# Side-chain changes in a minibinder against DNA polymerase III subunit chi

The surface covered by this 69-residue minibinder was a helix and adjoining loop on the gammaproteobacterial DNA polymerase III subunit chi, where aromatic and proline rings lie among accessible backbone groups. All structures and outcomes were computed, and experiments might show different effects on binding.

Target sequence: MTRIDFYILNSPSPEARLQYACRLAHKAWQQNRHVYLHCADEAEASQLDALLWSFRPDSFLPHALHSDQPNEAVVCGWGHDPSPHHDLLINLSNDTPDFFSRFNRLAEILVEHDPILVPARERFRFYRKRGYPLNTHQIRIAG

Starting binder: NIKKKRKKEIEKYKKEAEKYGVDPDEVFQIIKEALKKSNLSWAEKFELFIELAKLFLKYVKKYKKKKKR

Modelled complex:
């Protein structure tokens, strides 16, 4: 059963959310896990693809857009079939992707920004009502 | 494993660069921008990255030795 983690950042910044997504992907990859980042649209996926390159000066995290290399260790998609990925899903969209239960783990990242926070509360209630294992993590962002 | 070896090589470079007043993160950012659109594999990108960083430091050392003499 998919294990779901909510990471609650003490920041209002959507940018901080994307930065944290890169940090999660890097950590998972170092533990030999493959990561699928589910973005709201192609623009967000492209922004995230660029950020995965630059978020740490010394990082060479293998990543690609789904349209370029769908089987890379870290993949950014925006509605594609996530196969062959099944380790970690990072949801950056406002919806629950249909394929979320195919993954071992799902990460939700929240910031103090209503367009992200409000839909994410609905997803939290959905997961809880369905009985998924849920954990919440309070993340302090240095400001 | 290869991830651990790369981490050690980067840390070794950072220590050496700092001895000569080089900000390794700034060097890394410049080199990564040059490699960004290459058709190299991820392994090839890393190998070229580290070699270019070492080359830059080699020239900095050479230049500082000439000024000191």
């Amino acid at each position: 059963m998919t294990r779901i983690d909510f990471y609650i950042l003490n920041s209002p910044s959507p940018e901080a959310r994307l930065q944290y997504a890169c940090r999660l992907a890097h950590k998972a990859w170092q533990q030999n896990r493959h990561v699928y980042l589910h973005c709201a649209d192609e623009a967000e996926a492209s922004q995230l693809d660029a950020l995965l390159w630059s978020f740490r000066p010394d990082s060479f995290l293998p990543h690609a857009l789904h349209s370029d290399q769908p089987n890379e260790a870290v993949v950014c998609g925006w509605g594609h079939d996530p196969s062959p990925h099944h380790d970690l899903l990072i949801n950056l969209s406002n919806d629950t992707p249909d394929f979320f239960s195919r993954f071992n783990r799902l990460a939700e990242i929240l910031v103090e920004h209503d367009p992200i926070l409000v839909p994410a509360r609905e997803r939290f209630r959905f997961y809880r009502k369905r009985g998924y294992p849920l954990n919440t993590h309070q993340i302090r962002i240095a400001g | 494993n290869i991830k651990k070896k790369r981490k050690k090589e980067i840390e070794k470079y950072k220590k050496e660069a700092e001895k000569y007043g080089v900000d390794p993160d700034e060097v890394f950012q410049i080199i990564k921008e040059a490699l960004k659109k290459s058709n190299l594999s991820w392994a090839e990108k890393f190998e070229l990255f580290i070699e270019l960083a070492k080359l830059f430091l080699k020239y900095v050392k050479k230049y500082k030795k000439k000024k000191k003499r």

Initially, the binder's first helix reached target W29, N32 and D58. Its second lay along target W53 and P57, with binder K32 hydrogen bonding to the target backbone. From the third, W42, K45, F46 and F49 gathered around target F60. Each step mutated the incumbent, the best design so far.

## 1. D25I, F28Y, W42T

Together, D25I, F28Y and W42T were predicted to weaken binding. Binder positions 25 and 28 kept their partners. W42 had spanned target W53 and F60 through H63, whereas threonine reached only H63, hydrogen bonding to its backbone. Losing the broad indole was a plausible cause, although binder K14 also lost its salt bridge to target D58. The starting design stayed.

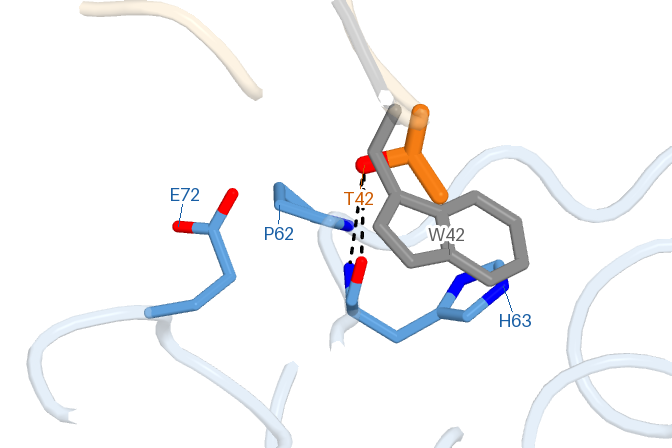
W42T near target P62, H63 and E72, with the old binder laid onto the new pose (old side chain gray, new orange, target residues blue). In every panel, a dashed line is a polar contact in that particular model; the text follows the consensus of the predictions, so the two can differ.

## 2. I10V, K36P, F46M

The I10V, K36P and F46M variant was a better predicted binder and became the incumbent. In a shifted pose, binder position 10 moved from target D58 to F60, while position 36 gave up target W53. Flexible M46 reached both W53 and F60, where phenylalanine had met only F60. Better coverage of these rings may have helped, but no mutation was isolated.

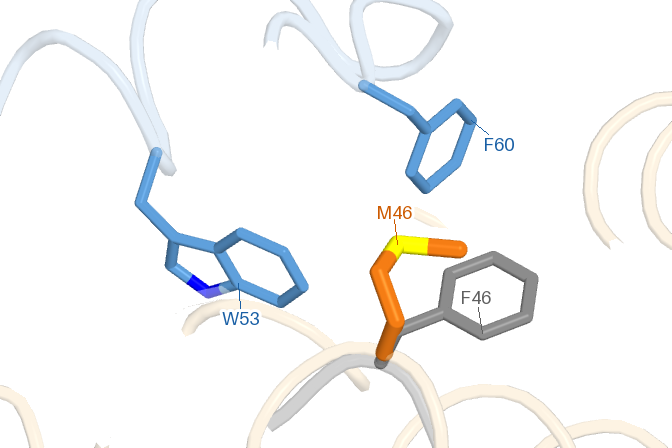
F46M with target W53 and F60, the old binder laid onto the new pose.

## 3. F28L, W42F

F28L with W42F was expected to reduce affinity sharply and was discarded. Binder F28 had touched target P57 and F60, but leucine retained only P57. F42 covered the tryptophan's patch plus target H63, yet lacked the indole NH that had hydrogen bonded to the backbone of target F60 and L61. This step alone could not apportion the loss.

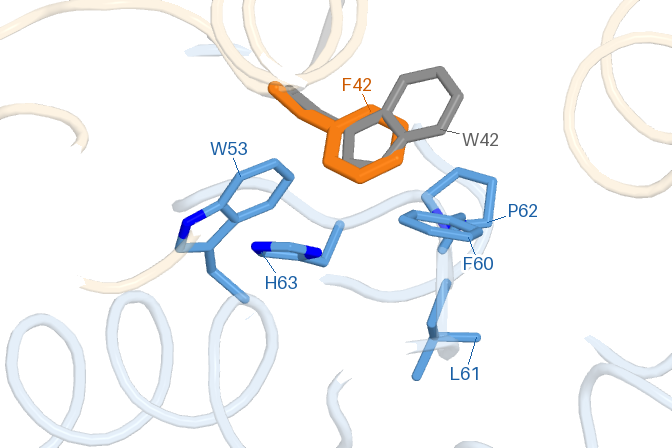
W42F among target W53, F60, L61, P62 and H63.

## 4. W42F, I50V

Pairing W42F with I50V left predicted binding about the same, and the incumbent stood. Binder position 50 had no stable target contact in either form. F42 again preserved the packing without the hydrogen bonds, suggesting that an aromatic ring sufficed here and that F28L had been the main liability in step 3.

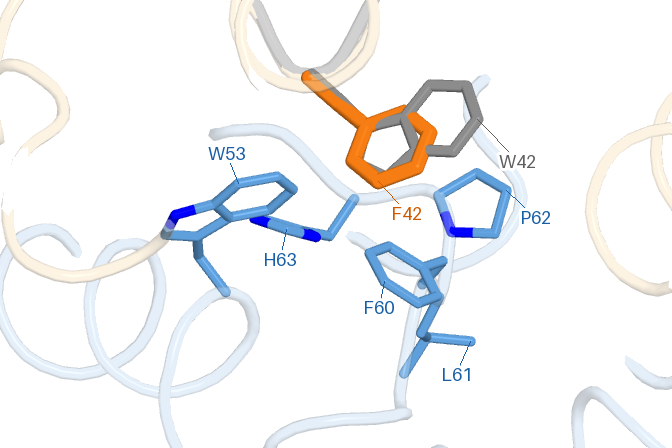
W42F against target W53 and F60 through H63.

## 5. Q29M, M46N

Q29M and M46N made a design far inferior by the score, and neither was kept. Binder M29 still lay against target P57 but lost glutamine's hydrogen bond to the S54 backbone. The shorter, polar N46 only grazed target W53 and F60, against which methionine had packed. Either loss could have mattered.

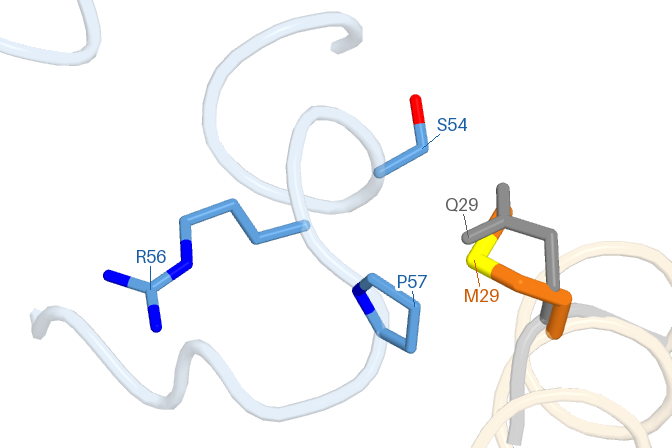
Q29M beside target S54, R56 and P57.

## 6. V10D, F49M

Introducing V10D and F49M was predicted to diminish binding greatly, so the incumbent remained. Binder V10 had contacted target F60, and F49 both W53 and F60. The variant could not be placed reliably, leaving its contacts unknown. A carboxylate in this nonpolar cluster would probably be costly to desolvate, though F49M may have contributed.

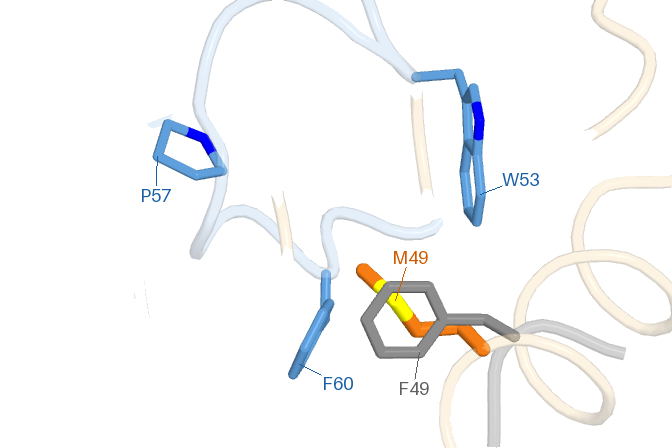
F49M with target W53, P57 and F60.

## 7. K3R, F28L, F49Y

With K3R, F28L and F49Y, the design was a much poorer predicted binder and was dropped. Binder position 3 exchanged target P62 and an E72 salt bridge for packing against W29. Binder L28 and Y49 both lost target F60, although the tyrosine hydrogen bonded to the P57 backbone. That bond apparently did not offset the reduced enclosure of F60.

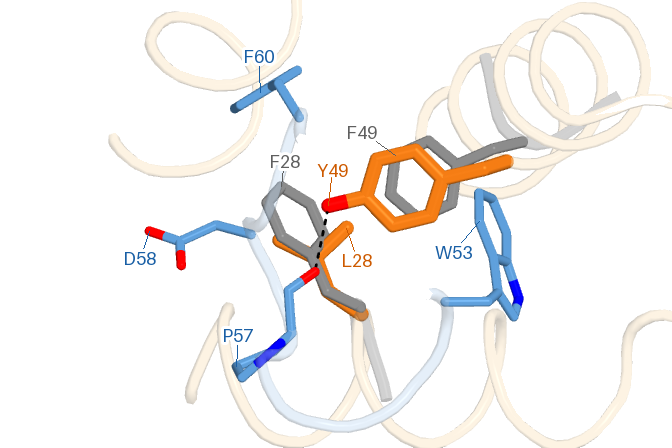
F49Y and F28L near target W53, P57, D58 and F60.

## 8. W42F, Y63H

No appreciable change in affinity was expected from W42F with Y63H, and the pair was not adopted. Binder position 63, on the third helix, made no lasting target contact before or after. F42 covered target W53 and F60 through H63, again suggesting that the indole's hydrogen bonds were dispensable.

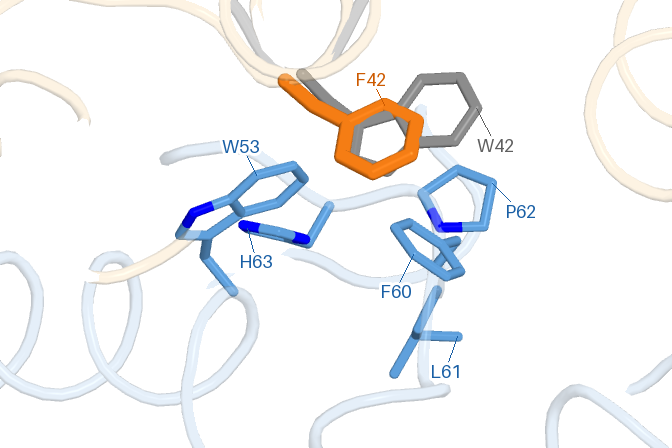
W42F beside target W53, F60, L61, P62 and H63.

## 9. R6Y, F28L, W42F

The combination of R6Y, F28L and W42F was predicted to weaken binding substantially and was rejected. Binder Y6 reached target F60, whereas arginine had lacked a steady partner. However, L28 touched target P57 and D58 in place of P57 and F60, and binder K32 also lost F60. Since W42F had been tolerated, F28L was the likelier culprit, with R6Y unresolved.

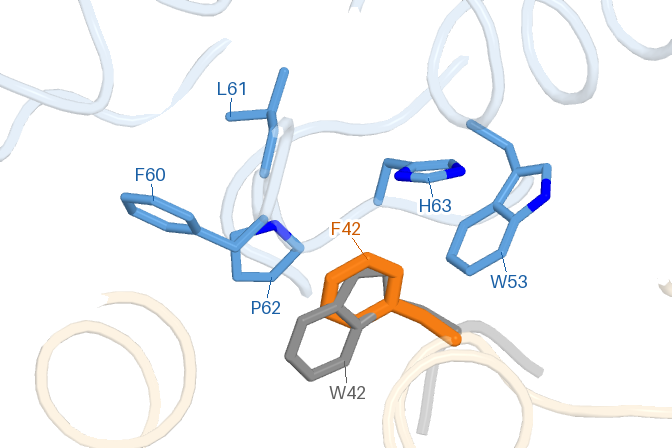
W42F with target W53 and F60 through H63.

## 10. F28L, F49Y

By the score, F28L plus F49Y was far inferior to the incumbent, which was retained. As in step 7, both binder positions lost target F60, and Y49 bonded to the P57 backbone while binder K32 ceased to. K3R was thus unnecessary for a large decline, which may have reflected disruption around the target loop.

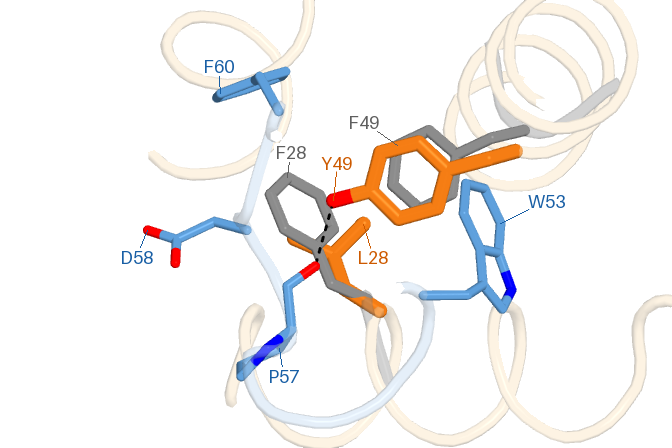
F49Y and F28L beside target W53, P57, D58 and F60.

## 11. D25W, W42E

A large reduction in affinity was expected for D25W with W42E, and both were discarded. No dependable pose emerged. Binder D25 had touched target P57 near the like-charged D58, so removing its charge might have offered some relief. Glutamate at binder position 42, however, put a charge where a ring had covered a mostly nonpolar patch, a likely penalty.

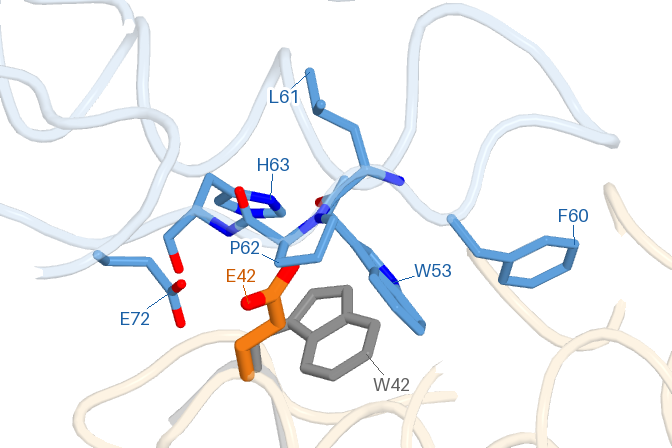
W42E near target W53, F60 through H63 and E72, with the variant laid onto the earlier design's pose.

## 12. F28L, K32R, K45M

F28L, K32R and K45M were jointly predicted to diminish binding severely and were not carried forward. Binder R32 preserved lysine's hydrogen bonds, and M45 still met target W53. Both L28 and R32 lost target F60, however. The result resembled the other F28L variants, so it revealed little about arginine or methionine individually.

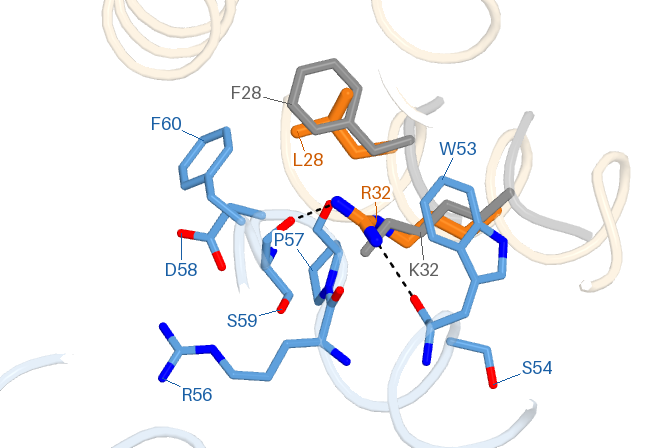
K32R and F28L with target W53, S54 and R56 through F60.

## 13. K3F, P36A

K3F with P36A was expected to enhance affinity, and this variant became the incumbent. Binder F3 gave up lysine's salt bridge to target E72 but kept P62 and added W29 and F60. Binder A36 brushed target A50, W53 and S54, where proline had made no steady contact. Wider nonpolar coverage and alanine's greater helix propensity were both plausible contributors. The gain came even though binder F28 lost target F60, so that contact alone may not explain the F28L results.

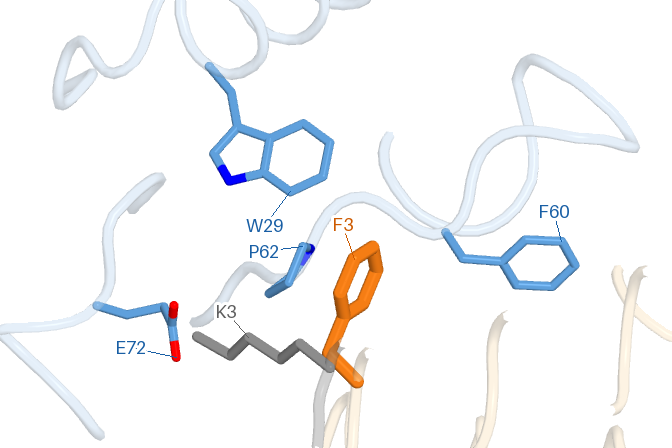
K3F among target W29, F60, P62 and E72.

## 14. V10Y, F28Y

V10Y and F28Y yielded a much poorer predicted binder, leaving the incumbent in place. Binder Y10 kept target F60 and added D58, while Y28 kept P57 and added F60. Binder W42 lost a hydrogen bond, but the contacts did not explain so large a decline. Crowding or buried hydroxyl groups were possible causes.

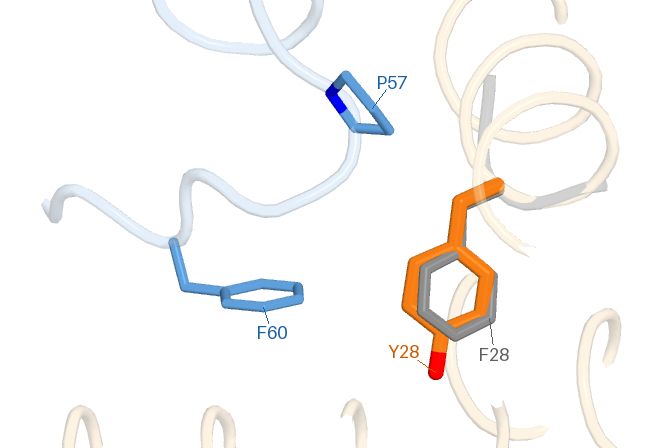
F28Y beside target P57 and F60.

## 15. S41D, K45F

The mutations S41D and K45F were predicted to weaken binding greatly and were rejected. Binder S41, in a loop, had lacked a stable target contact, while K45 had rested against target W53. The variant's placement was too uncertain to supply an explanation. A rigid ring may have fitted poorly, or the net loss of positive charge may have been unfavorable near target D49.

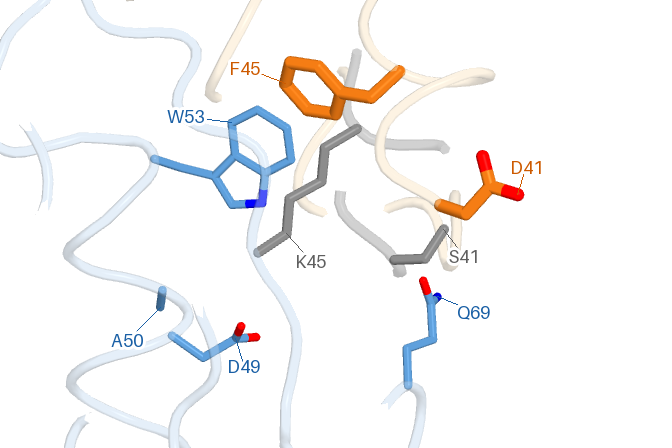
K45F and S41D with target D49, A50, W53 and Q69.

## 16. E33N, F49L

E33N together with F49L was predicted to boost binding, and both entered the incumbent. Binder position 33 only skimmed target S54 before and after. L49 retained target W53 and F60, while binder M46 regained W53 and F28 moved from P57 to F60. The smaller leucine may have let its neighbors settle around these rings, although removing glutamate's charge could also have helped.

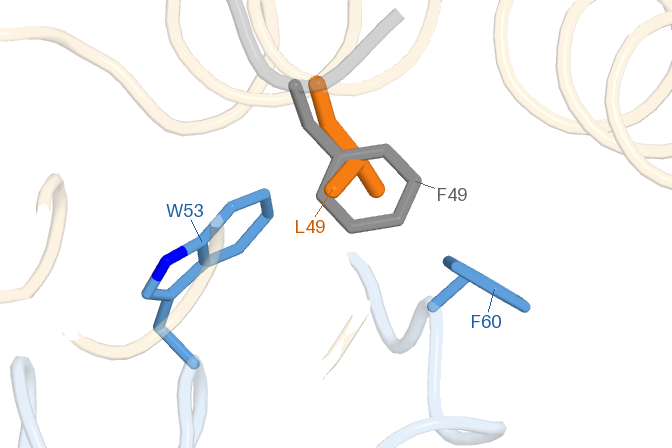
F49L against target W53 and F60.

## 17. D25N, K32E

The variant carrying D25N and K32E was far inferior by the score and was not kept. It had no reliable pose. Binder D25 had contacted target P57, and K32 had hydrogen bonded to the backbone of target W53, R56 and S59. Glutamate cannot donate such bonds to carbonyl oxygens, making the charge reversal a likelier cause than the milder D25N.

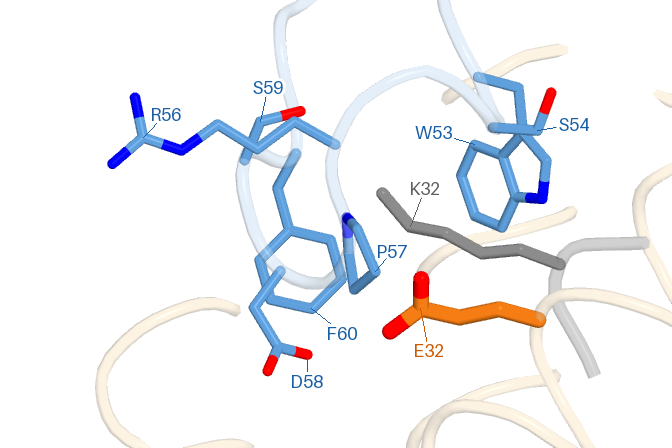
K32E near target W53, S54 and R56 through F60.

## The final design

The best design came from step 16 and carried K3F, I10V, E33N, K36A, F46M and F49L. It was a far better predicted binder than the start, with a confidently modelled interface.

Final sequence: NIFKKRKKEVEKYKKEAEKYGVDPDEVFQIIKNALAKSNLSWAEKMELLIELAKLFLKYVKKYKKKKKR

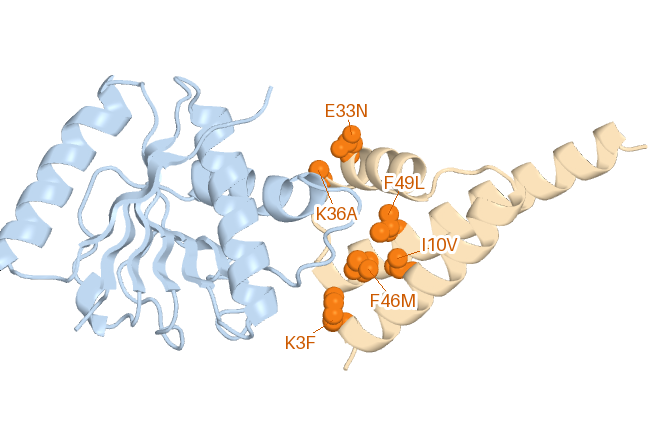
The final complex, with the target pale blue, the binder pale orange and side chains differing from the start as orange spheres.

## What the target wants from a binder

The predictions favored close nonpolar packing around target W53 and F60. Binder V10, F28, L35, M46 and L49 supplied it, helped by K45 against W53, while F3 extended it to target W29 and P62. Binder position 42 appeared to need an aromatic ring, either tryptophan or phenylalanine. Along the target backbone, the favored design retained hydrogen-bond donors, binder K32 and Q29.

The predictions disfavored variants with acidic residues at binder positions 10, 32 or 42, small polar residues at 42 or 46, tyrosine at 10, 28 or 49, leucine at 28, or S41D with K45F. Because mutations always came in groups, these preferences remain inferences from combined changes.